# A nanobody against ribosome-binding factor A

A glutamate on a β-strand of bacterial ribosome-binding factor A offers a binder a distinctive point of negative charge, with a helix on one side and a strand tyrosine on the other. The binder here is a nanobody. All structures and effects described come from prediction and may not match real binding.

Target: MPSPIRLTRINDRFQQELSMMFARSEVRDPRVAGVTVTEVSVDREFSYAEIYVSAVEGITRSDEILKGLESATPFIRKYLSDRIELRSFPRLRFHWDVTPEKADRIEQIIAAIHADDKKKK

Starting binder: QVQLVESGGGLVQAEGSLRLSCLVSGDVPDNAILGWYRQAPGKQREFVARINSGGRARYADSVRGRFTISKDNSKKTLYLQMGSLQPEDTAVYYCRLRSGDDYWGQGTQVTVSS

Modelled complex:
């Protein structure tokens, strides 16, 4: 069982590598364009990594992005396993981050922008 | 199934302190993200703090430096130590658990008088 400090470093490393991967467009599926990793939580047995994501466009893109991530999961898992050394490598599960304050604030800003665009015709 | 029960709310004077507790029952994966949210009357529910499997805490800007989130895995309890409380902190405080599924407690009222 890893210590809390080691588990924190593993979570941080996952988030770092995933963020780099998306920034470099290593996942070619256009459905994941603009995705941001907001949190990672790996269990102590390294069975699952829970990966939370968002995007500037907000919840309207959630289904598209999640489907793209699910389709790309074998590639993403391989990418991470080549860069993060663990005794066993967890299965990945992707979730949309609907943290009320952060998500609401971002989506309110985005919704206001989109509503203005529609009104401008 | 997971259940969350908050306690520790109450009435406190400005600049006072409170410690909220959230007892978590059921089969809880150890990769769950636990957090606190709050809702003042007539306002949207807002993020306060969260803690991941490794113990990294994250805070809303409005509470950073005044509130501390922690957990005790042996007691299956999440805590929020609230210090330097102000009337603006008055709200119902909710415990949240995310593990793929999303669970909320029923909330505990915190009222800060001037």

Numbering runs sequentially along each chain and follows no antibody scheme. At the outset, binder R50 and R58 form salt bridges with that glutamate, target E39. CDR1 lies against target S41 to R44, CDR2 reaches the helix at target T8 and N11, and CDR3 meets target Y52 and D97. Each round edits the baseline, the best binder so far, and an edit is carried forward only where stated.

## 1. G54->L

The binder bearing G54->L is predicted to engage the target far less tightly than the baseline does. In CDR2, the backbone of G54 hydrogen-bonds to target T8. With leucine, no reliable pose emerges, suggesting that this turn needs glycine's small size or backbone freedom.

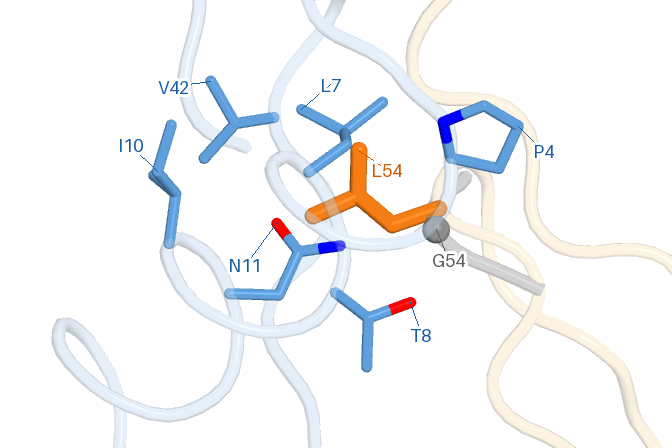
G54->L is overlaid on the earlier pose near target L7, T8 and N11, with the old side chain gray, the new one orange and target residues blue. These views use one predicted model apiece and draw its polar contacts as dashes; the text follows the consensus of the predictions, so the two can differ.

## 2. S99->W

Introduced into this binder, S99->W improves predicted binding. The CDR3 serine only grazes target E50, Y52 and R93, whereas tryptophan packs against E50. Its broad ring probably covers strand surface that serine leaves open. This variant becomes the baseline.

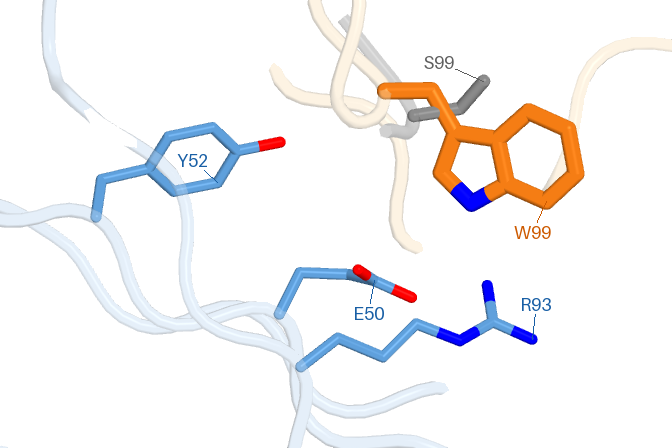
S99->W is shown with target E50, Y52 and R93.

## 3. G54->K + G55->R + R98->N

Predicted binding under G54->K + G55->R + R98->N is severely impaired. The model cannot place the binder with confidence. The edits replace both CDR2 glycines beside target T8 and remove the CDR3 arginine that pairs with target D97. Round 1 makes position 54 a suspect, but the effects cannot be separated.

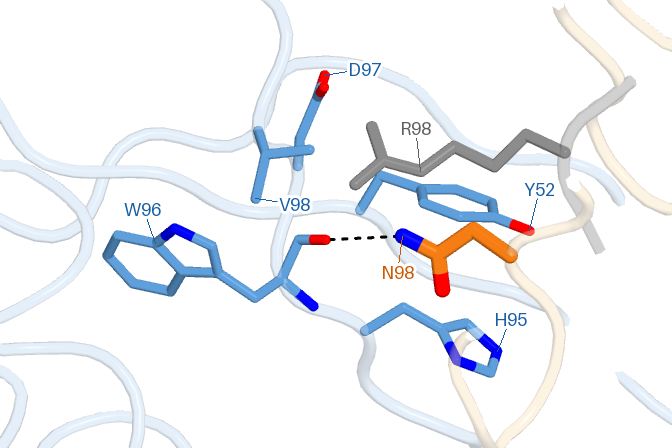
R98->N is shown with target Y52, W96 and D97.

## 4. R50->I + R98->E + G100->L

Together, R50->I + R98->E + G100->L give a badly compromised predicted affinity. Again no dependable pose results. Isoleucine cannot keep the salt bridge to target E39, glutamate would face the like charge of target D97, and leucine adds bulk where the G100 backbone bonds to target Y52. Any of these could contribute.

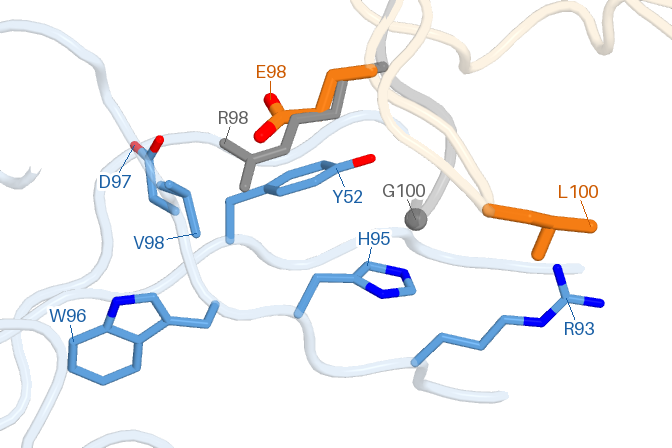
R98->E + G100->L are overlaid on the earlier pose near target Y52, H95 and D97.

## 5. D30->G + R50->S

The pair D30->G + R50->S is computed to reduce affinity. In CDR1, D30 packs against target D43 and R44 and bonds to the R44 backbone, while R50 in CDR2 pairs with target E39. Neither short replacement holds a lasting contact, so two separate attachments are lost at once.

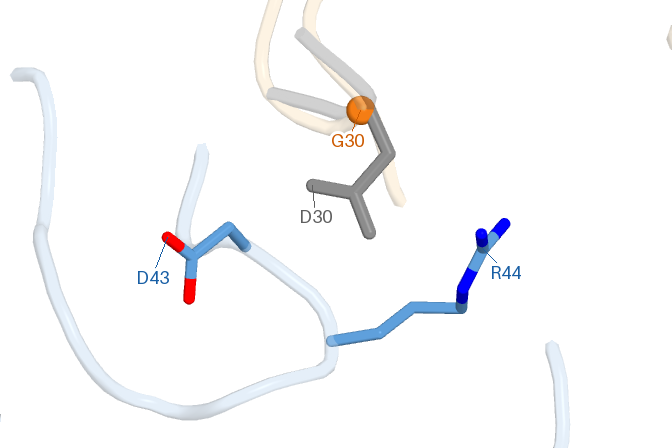
D30->G is shown with target D43 and R44.

## 6. R50->K + N52->T

Computed against the baseline, R50->K + N52->T leaves binding about level. Lysine keeps the salt bridge to target E39 and adds one to target E101. Threonine still rests against E39 but lacks asparagine's hydrogen bonds to it and to the target V40 backbone. Gains and losses may cancel, and the baseline stands.

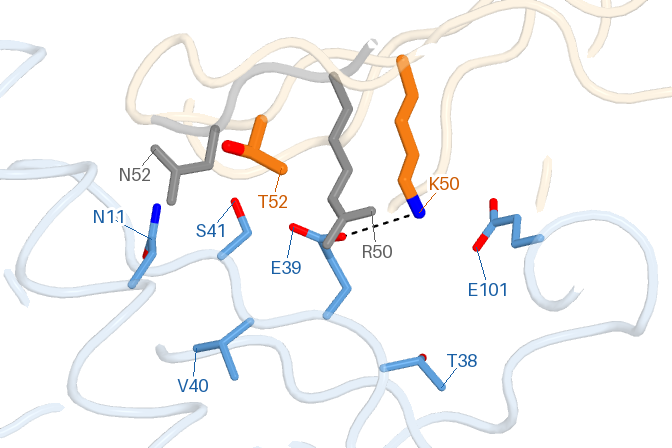
R50->K + N52->T are shown with target E39, V40 and E101.

## 7. G100->I

The binder bearing G100->I is expected to hold the target less tightly than the baseline does. The CDR3 backbone hydrogen bond to target Y52 disappears, and isoleucine merely brushes target R93. A branched side chain probably keeps the loop from approaching the tyrosine as glycine does.

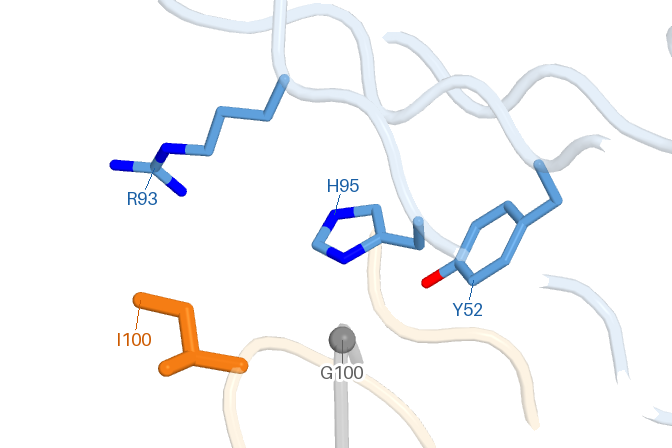
G100->I is shown with target Y52, R93 and H95.

## 8. N31->S

In this binder, N31->S impairs predicted binding. Serine retains the CDR1 hydrogen bonds to target S41 and E50 but no longer packs on S41. Nearby, D30 loses its bond to the target R44 backbone, and W99 leaves E50. Asparagine's longer amide may help seat its neighbors.

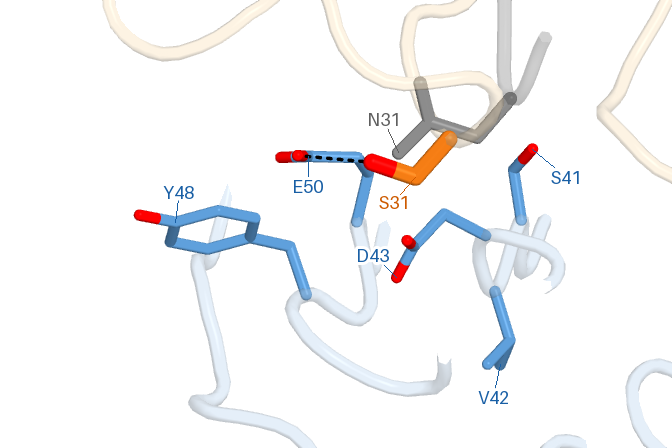
N31->S is shown with target S41, D43 and E50.

## 9. P29->R + G55->S

Predicted binding under P29->R + G55->S is improved. Position 29 in CDR1 has no stable contact before or after. Where G55 only skims target T8, serine hydrogen-bonds to T8 and to the backbone of target P4, although the G54 bond to T8 lapses. The contacts point to serine, but neither edit is tested alone. Both enter the baseline.

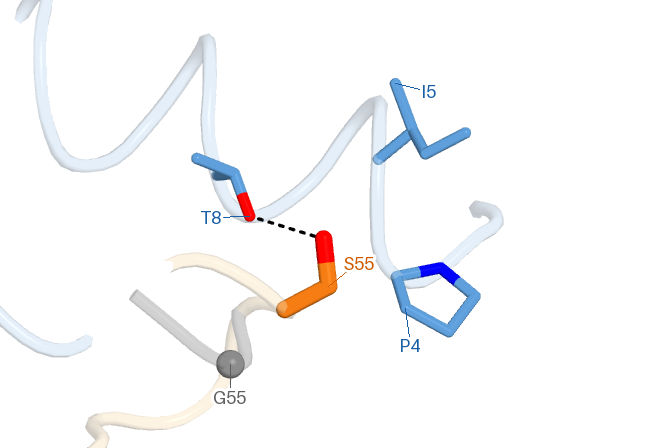
G55->S is shown with target P4, I5 and T8.

## 10. N52->K + R56->S + D102->S

Combined, N52->K + R56->S + D102->S give an improved predicted affinity. K52 turns a hydrogen bond with target E39 into a salt bridge, keeping the bond to the target V40 backbone but losing that to N11. S56 gives up a salt bridge to target D12 yet still packs on T8. Position 102 in CDR3 stays out of contact.

Elsewhere, binder R96 gains a salt bridge to target D97, and G54 regains its bond to T8 as S55 loses its own. A more positive binder plausibly suits these acidic spots, though no single edit can be credited. All three are carried forward.

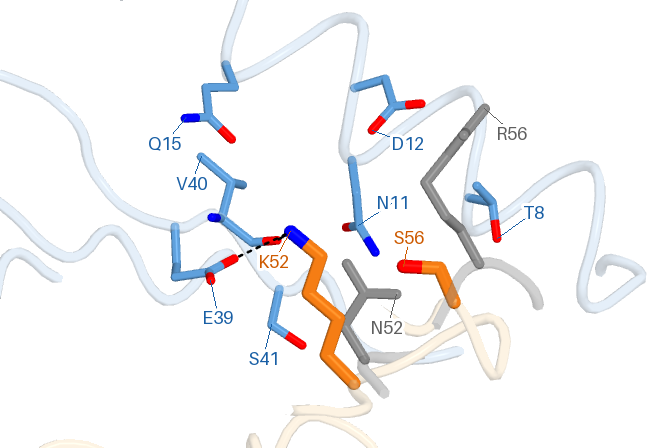
N52->K + R56->S are shown with target T8, D12, E39 and V40.

## 11. N31->L + S53->F

The pair N31->L + S53->F is computed to reduce affinity sharply. Leucine preserves packing but cannot hydrogen-bond to target E50. In CDR2, S53 links helix and strand by bonding to target N11, S41 and the V42 backbone. Phenylalanine replaces these bonds with packing on target L7 and R44, apparently a poor exchange.

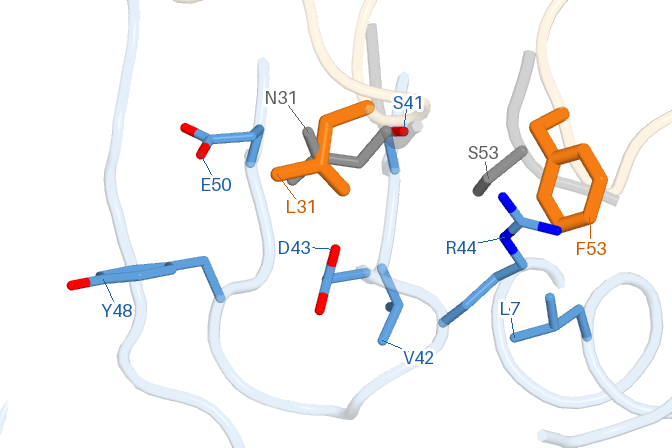
N31->L + S53->F are shown with target L7, S41, R44 and E50.

## 12. G54->R

Computed against the baseline, G54->R is strongly negative for binding. Arginine finds no stable partner, the backbone bond to target T8 goes, and the S53 backbone releases target N11. Since both leucine and arginine fare badly here, the likely problem is room or backbone shape more than charge.

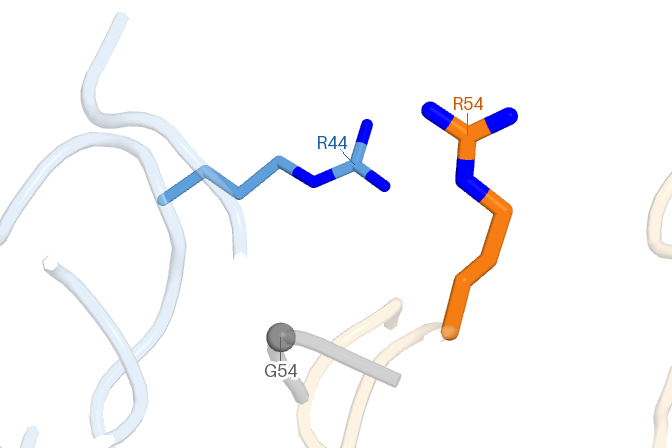
G54->R is shown near target R44, with the old binder overlaid on the new pose.

## 13. R50->K + G100->N

The binder bearing R50->K + G100->N is predicted to engage the target much less tightly than the baseline does. Lysine still pairs with target E39 but no longer packs against it. N100 loses the backbone bond to target Y52, and the bridge from R96 to target D97 opens. Rounds 6 and 7 cast more suspicion on position 100, although lysine now has a different neighbor in K52.

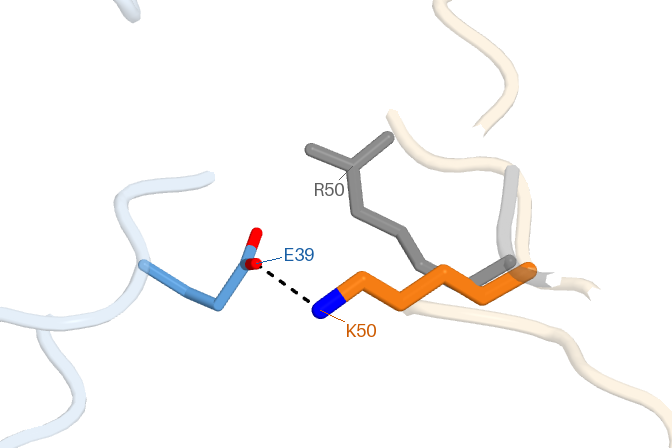
R50->K is shown with target E39.

## 14. S53->N + S102->F

When introduced, S53->N + S102->F greatly impairs predicted binding. Asparagine keeps bonds to target N11 and V42 but misses S41, so polarity alone may not suffice here. F102 gains packing on target V98, while R96 parts from target D97. Either edit could be responsible.

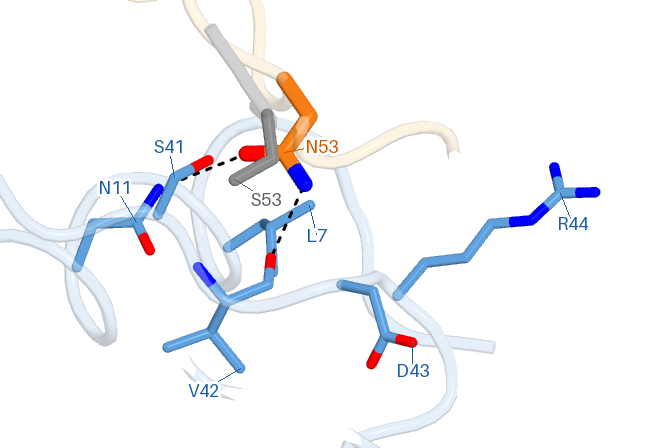
S53->N is shown with target N11, S41 and V42.

## 15. S53->Y

Predicted binding under S53->Y is severely impaired. Tyrosine lies against target P4, L7 and R44 and makes none of serine's hydrogen bonds. The binder shifts, gaining contacts near target E101 while D30 loses its hold on the D43 and R44 loop. The ring seems too large for the space between helix and strand.

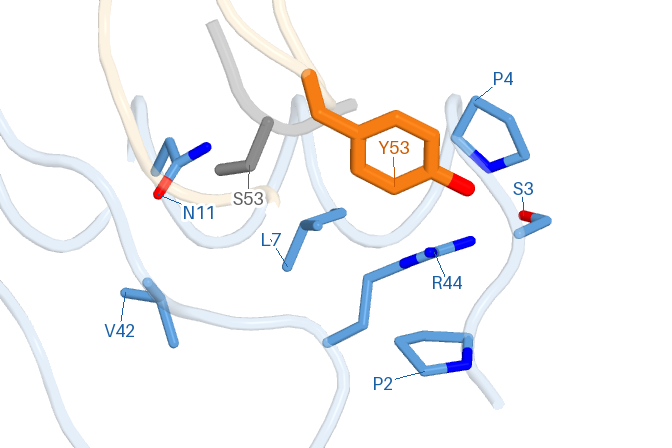
S53->Y is shown with target P4, L7, N11 and R44.

## 16. D30->S

On its own, D30->S gives a much lower predicted affinity. Aspartate sits close to the like charge of target D43, but removing it brings no benefit. Serine scarcely reaches target D43 or R44, and S53 loses bonds to target N11, S41 and V42. D30 may therefore steady both CDR1 and CDR2.

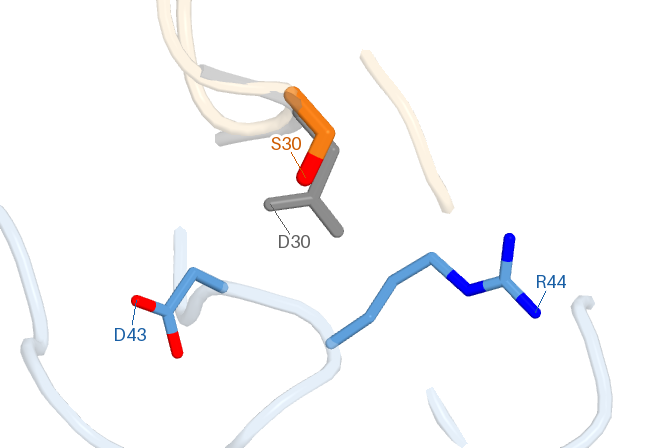
D30->S is shown with target D43 and R44.

## 17. R98->W + D101->L

The pair R98->W + D101->L is computed to reduce affinity heavily. Tryptophan keeps the contacts with target Y52 but offers target D97 only a hydrogen bond in place of a salt bridge, and W99 leaves target E50. Position 101 in CDR3 has no firm contact either way. Lost charge pairing is a plausible cause, though it is not isolated.

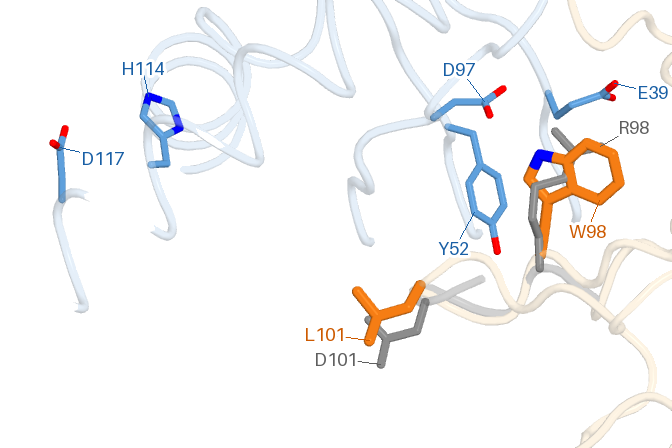
R98->W + D101->L are shown with target E39, Y52 and D97.

## 18. R96->Y

Computed against the baseline, R96->Y is strongly negative for binding. The CDR3 arginine pairs with target D97, whereas the neutral tyrosine makes no lasting contact. A new bond from N31 to the target S41 backbone does not appear to compensate.

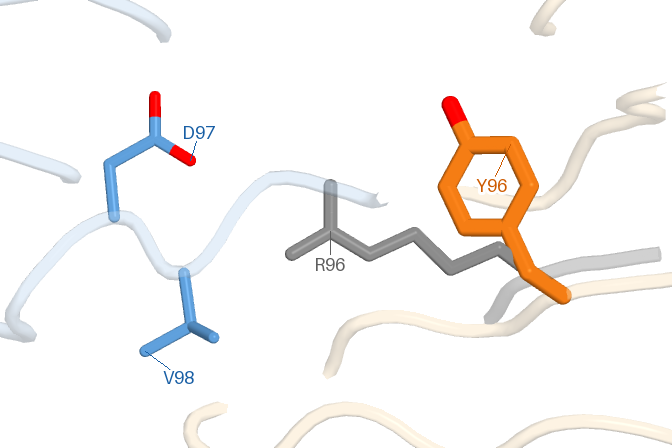
R96->Y is shown with target D97 and V98.

## 19. S53->G + R98->H

The binder bearing S53->G + R98->H is expected to hold the target far less tightly than the baseline does. Glycine avoids bulk but loses all of serine's hydrogen bonds. Histidine, shorter than arginine and mostly neutral, packs on target Y52 without pairing with D97. Both losses may matter.

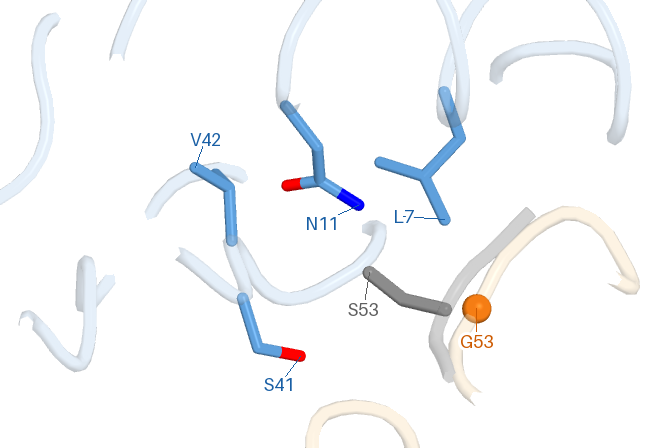
S53->G is shown with target L7, N11, S41 and V42.

## What this target wants from a binder

The best design is that of round 10, which carries P29->R + N52->K + G55->S + R56->S + S99->W + D102->S and is predicted to bind far better than the starting nanobody.

Final binder: QVQLVESGGGLVQAEGSLRLSCLVSGDVRDNAILGWYRQAPGKQREFVARIKSGSSARYADSVRGRFTISKDNSKKTLYLQMGSLQPEDTAVYYCRLRWGDSYWGQGTQVTVSS

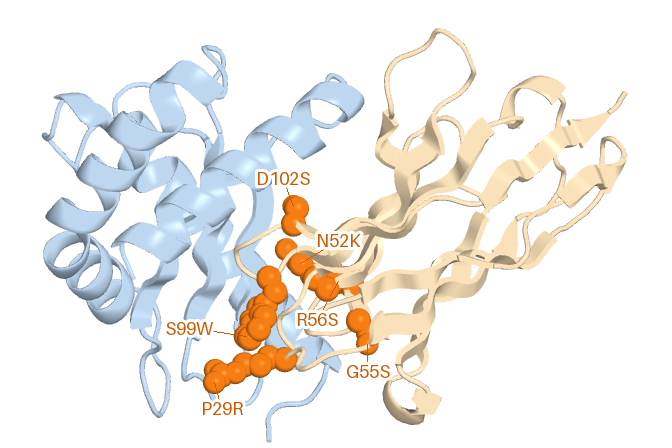
The whole final complex is shown with the target pale blue, the binder pale orange and the side chains that differ from the start as orange spheres.

The predictions favor positive side chains facing the target's acids: binder R50 and K52 at target E39, and binder R96 and R98 at target D97. Between helix and strand, they favor serine at binder position 53, whose small hydroxyl side chain bonds across the gap. In CDR1, they favor the polar D30 and N31 against target S41 to R44 and E50. The one clear gain from a large hydrophobic side chain is tryptophan at binder position 99, over target E50.

They disfavor adding side chains at binder G54 and G100, where the backbone itself meets the target, as well as shortening D30 or N31, enlarging S53, or removing the charges that face target D97.